Designing a minibinder against a Brevibacillus DUF1934 protein

A phenylalanine on a loop, next to strands bearing both greasy and polar side chains, marks the binding site on this DUF1934 domain-containing protein from Brevibacillus. The 67-residue binder meets it with two helices. All structures and binding changes here come from a model's assessment of each variant's interface, so they are computed rather than measured.

Target sequence: MQDVLLDLHSKQRSGGQLEEVTQRYHSKAVAKPSGWFFSYHESIGDVGEVRTVLKISDAEVTILRQGSLEMKQRFQSGVSTESIYHSPFGRFRMKVHTRRMQVTKEGNRPTAVDISYQLWLNDAYVGEVDLAFQLDWR

Starting binder: MERERERFRERQRERHRKILAIMLKAYRKERGDDGEDDDDPEVLEFLGKFVSDFMYVIFGRPYEDLR

The two are predicted to dock like this:
Amino acid sequence: MQDVLLDLHSKQRSGGQLEEVTQRYHSKAVAKPSGWFFSYHESIGDVGEVRTVLKISDAEVTILRQGSLEMKQRFQSGVSTESIYHSPFGRFRMKVHTRRMQVTKEGNRPTAVDISYQLWLNDAYVGEVDLAFQLDWR
Amino acid sequence: MERERERFRERQRERHRKILAIMLKAYRKERGDDGEDDDDPEVLEFLGKFVSDFMYVIFGRPYEDLR
């Protein structure tokens, strides 16, 4: 178990414009046979605390959120994945199409993840997002 | 600089409206009573806030919260 600084750069396109948000987290990193796991906490607006786990392997990245919001996003380059987003207003089907995913490593440790994906909610297109995780192993 | 921030806020409001419409349609369908003229104002307000939280999780901080 190791402390790793995690910088998240969220970039999004709407009408040809690129919009960027940057967030920094203190994470705990654990290596397992299936990949590296990074756990951190987020305070999301007025909704409350969310525990987030970022799982990184060579072929797949998963973001799991639990707490005040519960959702799962799974990314595999060139693949569409679906999950159910459970809310007080019902269940919503989230579809993610991963256009590109790249994991950068130094030795056996990931140092960056870059993902470009498209999002649908109940079959309606919502937009495209570029995610960039930077992992600073101290 | 102010023009870029206003355009960003407008795009976020548009995205919020689109997602709200998607979720509201699904909410009405699950209740099975989609012909009613009256939407509960408290439900609409809560759903609007929920959409903002969803946008925060997916896209980062909703820009409309800055003003």

Each round mutates the binder's running best, initially the starting sequence, and is compared with it.

1. Q: Binder Gln12, in helix 1, only grazes the target's Gln12 and Glu19. What does Gln12 to Arg do?

A: It ranks about the same and is not kept. Arginine could pair with a glutamate, but it grazes the same two residues, probably sitting too far out to matter.

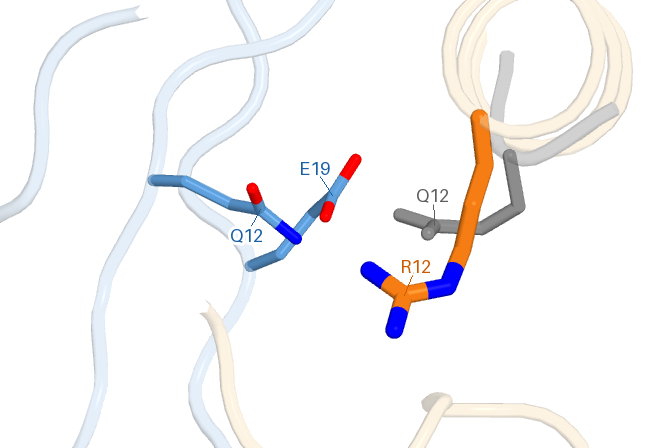
Binder Gln12 to Arg near target Gln12 and Glu19, with the old side chain gray, the new one orange and target residues blue. Throughout, dashed lines are the polar contacts of just the one model drawn; the discussion ignores those that don't recur across predictions.

2. Q: Binder Tyr27 rests on target Phe89, while Tyr56 hydrogen-bonds to target Gln23 and lies against Ile44. How do Tyr27 to Phe and Tyr56 to Pro fare?

A: The pair ranks far worse and is dropped. The model cannot place this binder reliably. Proline lacks the backbone hydrogen-bond donor that helix 2 needs, making it the likelier culprit, though neither mutation is tested alone.

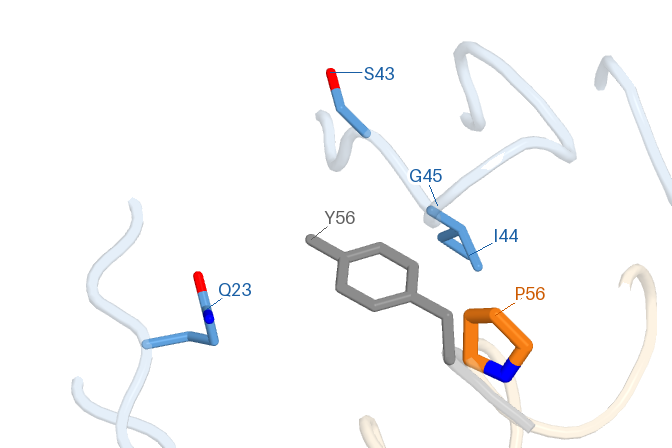
Tyr56 to Pro beside target Gln23, Ile44 and Gly45.

3. Q: Binder Glu10 has no steady partner, Arg15 engages target Gln12 and Glu19, Tyr56 meets Gln23 and Ile44, and Val57 touches Ile44, Arg65, Leu69 and Met71. What follows from Glu10 to Gln, Arg15 to Lys, Tyr56 to Val and Val57 to Gln?

A: Predicted affinity holds level, and the running best stands. Lys15 keeps the hydrogen bond to target Gln12 but lacks the Glu19 salt bridge. Val56 retains only Ile44, and Gln57 trades Met71 for a backbone hydrogen bond to Arg65. The lost contacts may be dispensable, or offset by the gain.

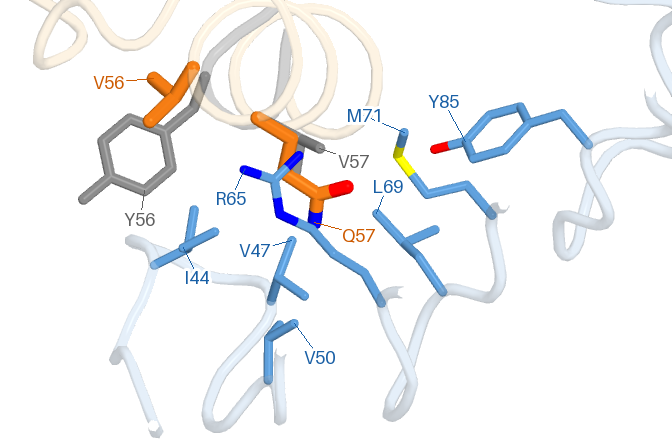
Val57 to Gln and Tyr56 to Val near target Ile44, Arg65, Leu69 and Met71.

4. Q: Binder Ile22 sits against target Leu121 and Ala124, and Lys49 against Asp46. What about Ile22 to Met with Lys49 to Arg?

A: This is expected to reduce affinity and is discarded. Met22 reaches only Ala124, and Arg49 finds no lasting partner. Both swaps preserve the general chemistry, so shape may be the problem at either position.

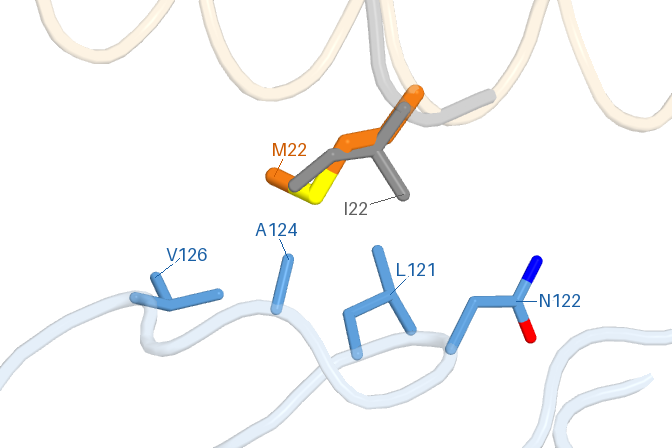
Ile22 to Met near target Leu121 and Ala124.

5. Q: Binder Val57, in helix 2, contacts target Ile44, Arg65, Leu69 and Met71. What happens with Val57 to Ala?

A: The ranking hardly moves, so valine stays. Alanine loses Ile44, keeps the others and hydrogen-bonds through its backbone to Arg65. Valine's extra bulk apparently contributes little.

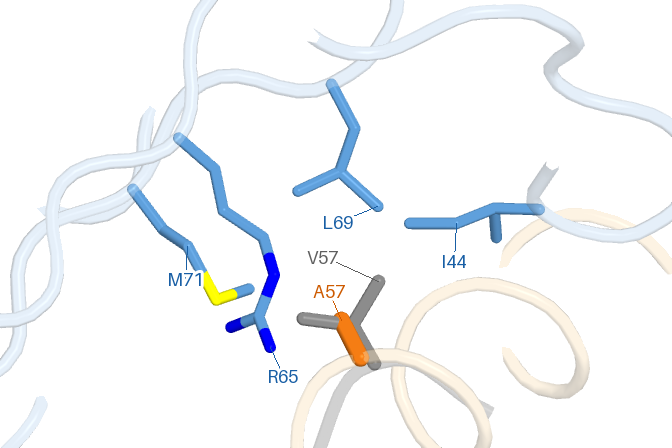
Val57 to Ala among target Ile44, Arg65, Leu69 and Met71.

6. Q: Binder Phe54 lies on target Met71 and Tyr85, and Arg61, in a loop, brushes Val21. How do Phe54 to Tyr and Arg61 to Val compare?

A: They rank worse and are set aside. No dependable pose emerges, so contacts cannot explain the loss or assign it to either mutation.

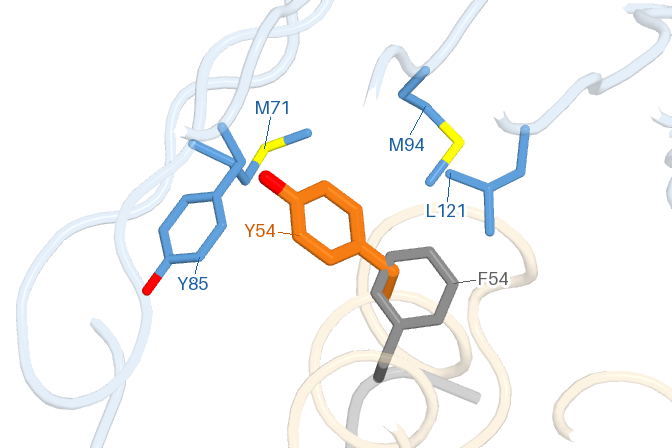
Phe54 to Tyr near target Met71, Tyr85 and Met94.

7. Q: Binder Phe50, in helix 2, covers target Leu69, Tyr85, Ser87, Pro88 and Phe89. What does Phe50 to His bring?

A: It is expected to enhance affinity and enters the running best. Histidine gives up Leu69 but hydrogen-bonds to Tyr85 while still touching Ser87, Pro88 and Phe89. A compact ring with polar nitrogens seems to suit this partly polar spot.

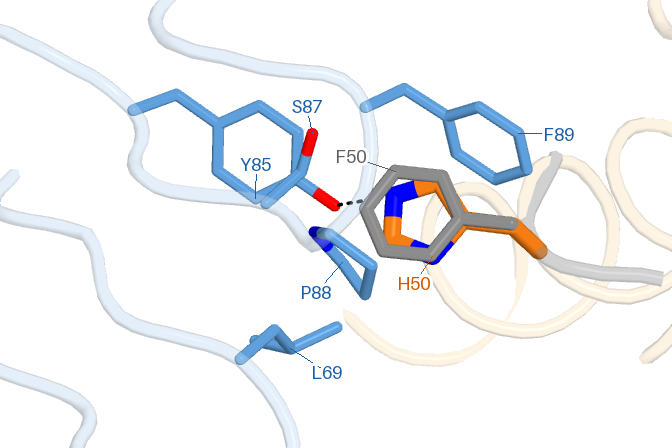
Phe50 to His beside target Tyr85, Ser87, Pro88 and Phe89.

8. Q: Binder Arg15 hydrogen-bonds to target Gln12, and His50 to Tyr85. What comes of Arg15 to Glu and His50 to Tyr?

A: The variant ranks worse and is not adopted. Both hydrogen bonds survive, and Tyr50 even adds target Leu69, so the contacts leave the drop unexplained. A negative charge near target Glu19, or the larger ring, could be responsible.

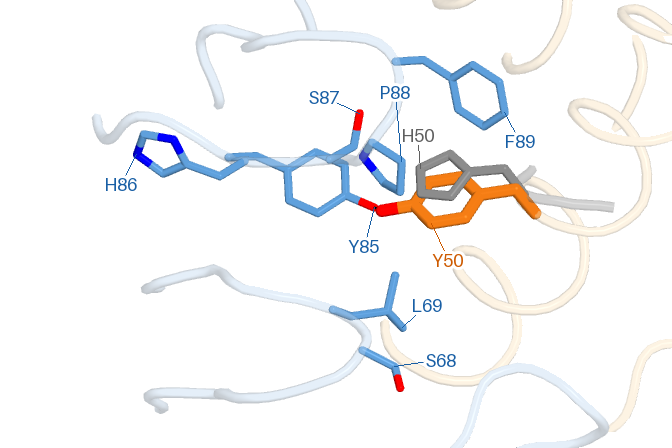
His50 to Tyr near target Leu69, Tyr85 and Phe89.

9. Q: Binder Phe54 now touches target Met71, Tyr85 and Met94. What does Phe54 to Tyr do alone?

A: Expected affinity is essentially unchanged, and phenylalanine remains. Tyrosine keeps Met71 and Tyr85, loses Met94 and forms no hydrogen bond to the target. Its hydroxyl seems tolerated but of no use in this greasy patch.

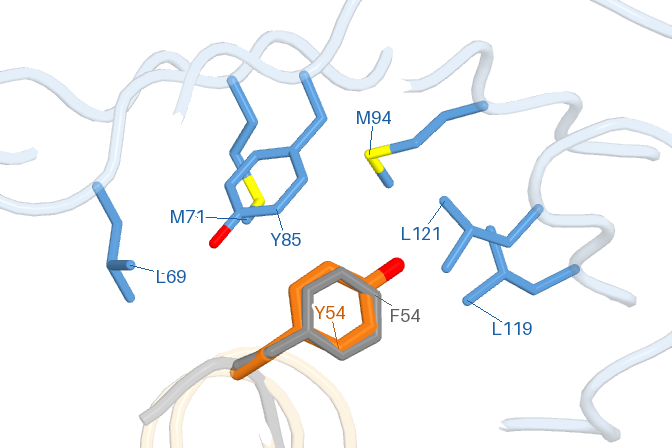
Phe54 to Tyr among target Met71, Tyr85, Met94 and Leu119.

10. Q: Binder Phe59 leans on target Gln12, Val126 and Val129, with a backbone hydrogen bond to Gln12. How does Phe59 to Asn fare?

A: It ranks about level and is not retained. Asn59 loses that packing, and its backbone bonds to target Ser10 instead. Contacts also shift along both helices, perhaps compensating, so the ring appears dispensable.

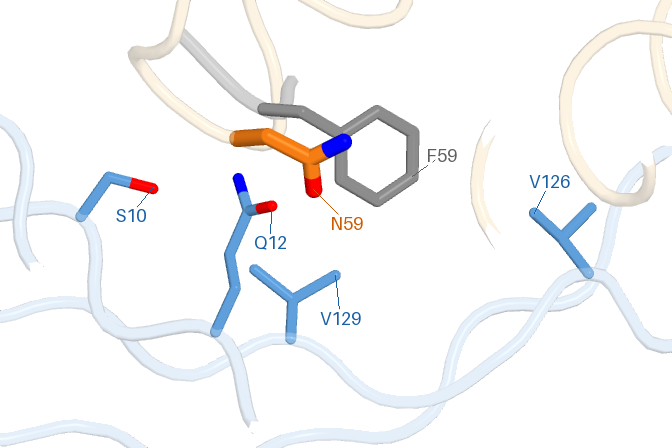
Phe59 to Asn near target Ser10, Gln12, Val126 and Val129.

11. Q: Binder Lys18 hydrogen-bonds to the backbone of target Tyr125, Ile19 touches Val126, Phe46 touches Phe89, and Ile58 meets Met71 and Leu119. What results from Lys18 to Arg, Ile19 to Phe, Phe46 to Leu and Ile58 to Tyr?

A: A large reduction in affinity is expected, and all four are dropped. The binding arrangement becomes uncertain. Aromatic rings at 19 and 58 might crowd spaces that fit isoleucine, but no mutation is isolated.

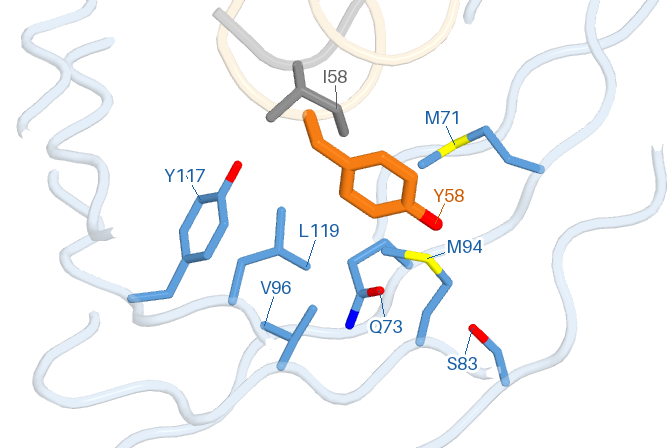
Ile58 to Tyr near target Met71, Tyr117 and Leu119.

12. Q: Binder Arg15 bonds to target Gln12, Met23 lies on Phe92 and Leu121, Glu30 skims Phe89, and His50 bonds to Tyr85 beside the Phe89 loop. What about Arg15 to Lys, Met23 to Gln, Glu30 to Lys and His50 to Asp?

A: This set ranks far worse and is abandoned. The model finds no convincing placement. Putting an amide and a carboxylate against aromatic target residues is plausibly costly, though any of the four could contribute.

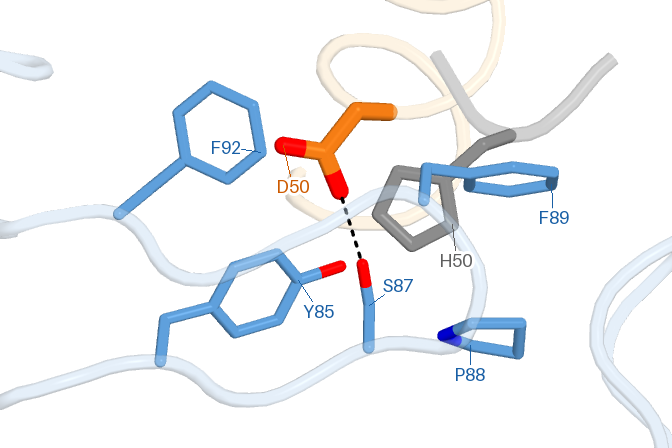
His50 to Asp near target Tyr85, Phe89 and Phe92.

13. Q: Binder Phe8 touches target Glu19, Leu47 touches Phe89, Asp53 meets Ile44 and Val47, and Phe59 meets Gln12, Val126 and Val129. How do Phe8 to Leu, Leu47 to Ile, Asp53 to Asn and Phe59 to Val perform?

A: Together they are expected to reduce affinity, so none is kept. Leu8 and Ile47 hold their partners, but Asn53 loses Ile44 and Val59 scarcely reaches the target. Binder Lys18 also loses its hydrogen bond. Since Asn59 shed its packing without penalty, that loss alone is an unlikely explanation.

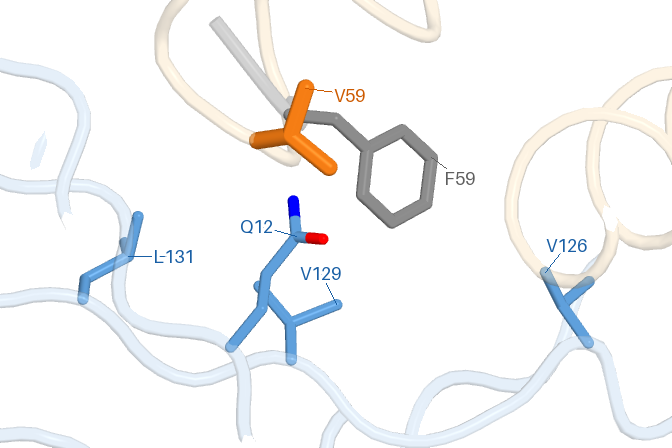
Phe59 to Val near target Gln12, Val126 and Val129.

14. Q: Binder Phe59 contacts target Gln12, Val126 and Val129, while Arg61 barely reaches Val21. What do Phe59 to Leu and Arg61 to Val do?

A: They rank far better, and both join the running best. Leu59 keeps only the backbone hydrogen bond to target Gln12, against which Val61 now packs. Binder Arg5 and Phe8 find new partners at target Gly16 to Leu18. Smaller side chains may let this end settle differently, but the credit is shared, and Val61 was also part of the setback in round 6.

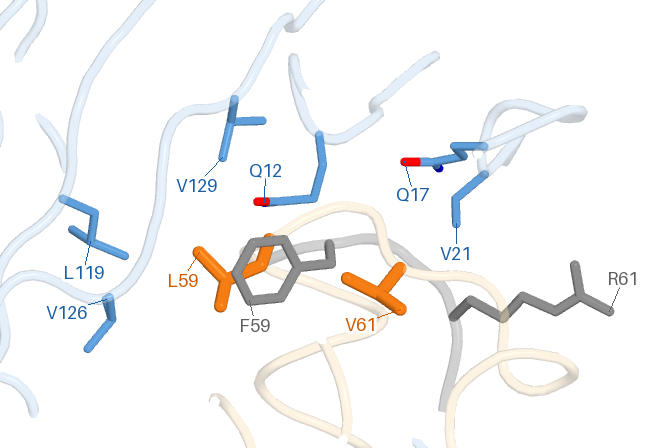
Phe59 to Leu and Arg61 to Val near target Gln12, Val21 and Val126.

15. Q: Binder Arg15 hydrogen-bonds to target Gln12 and the Val126 backbone, Ala26 touches Phe92, Phe54 meets Tyr85, Met94 and Leu119, and Leu59 bonds to Gln12. What follows from Arg15 to Lys, Ala26 to Ser, Phe54 to Tyr and Leu59 to Tyr?

A: The combination ranks far worse, leaving the running best intact. No trustworthy pose is available. Lys15 and Tyr54 each appeared in a neutral round, so suspicion leans toward Ser26 or the bulky Tyr59, although the background has changed.

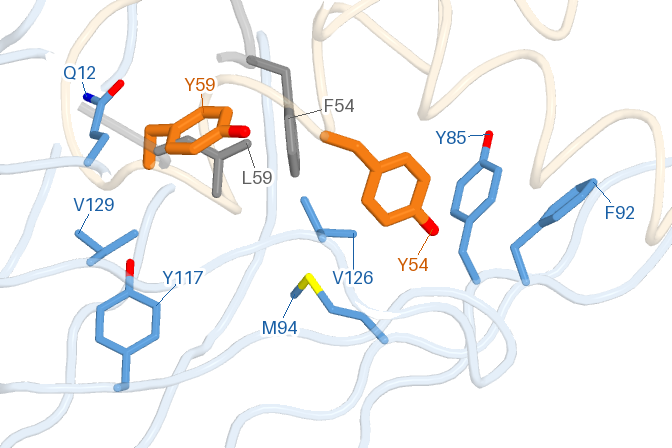
Leu59 to Tyr and Phe54 to Tyr near target Gln12, Tyr85, Met94 and Val126.

16. Q: Binder Lys18 bonds to the backbone of target Tyr125, Ala26 touches Phe92, Phe46 touches Phe89, and Val57 now contacts only Ile44. How do Lys18 to Phe, Ala26 to Gln, Phe46 to Ala and Val57 to Gln fare?

A: They are expected to enhance affinity, and all are carried forward. Phe18 lies on target Ala124 and Val126, and Ala46 still reaches Phe89. Gln26 keeps Phe92 and hydrogen-bonds to Asn122 and the Arg91 backbone, while Gln57 keeps Ile44 and bonds to Gln23, Tyr25 and Glu42. Amides both donate and accept hydrogen bonds, which probably suits these polar borders. Still, no mutation is isolated, and Gln57 came with no gain in round 3.

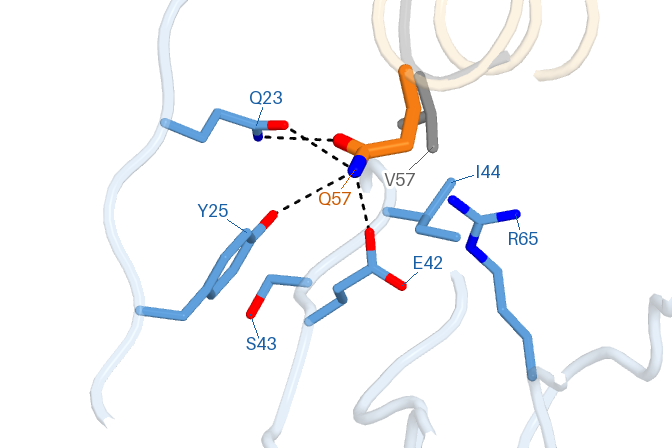
Val57 to Gln near target Gln23, Tyr25, Glu42 and Ile44.

The best design overall combines rounds 7, 14 and 16. It ranks far better than the start, with a confidently predicted interface.

Final binder: MERERERFRERQRERHRFILAIMLKQYRKERGDDGEDDDDPEVLEALGKHVSDFMYQILGVPYEDLR

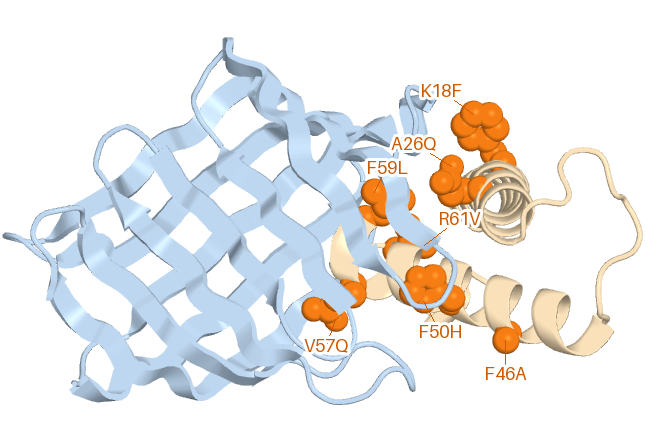
The final complex, with the target pale blue, the binder pale orange and side chains that differ from the start as orange spheres.

What does this target want? The predictions favor a greasy center: binder Phe54 and Ile58 over the patch around target Met71, Met23 on Phe92, Tyr27 and Leu47 on Phe89, and Phe18, Ile19 and Ile22 along Ala124 and Val126.

Around that center, they favor hydrogen-bonding side chains. Binder His50, facing target Tyr85, is the only gain traced to a single mutation. Arg15 serves target Gln12, and glutamines at 26 and 57 reach polar neighbors. Binder Leu59 with Val61 is the preferred pairing beside target Gln12.

With less certainty, because these mutations came in groups, the predictions argue against proline in helix 2, aromatic rings at binder positions 19 and 58, acidic residues at 15 and 50, and a polar residue at 23.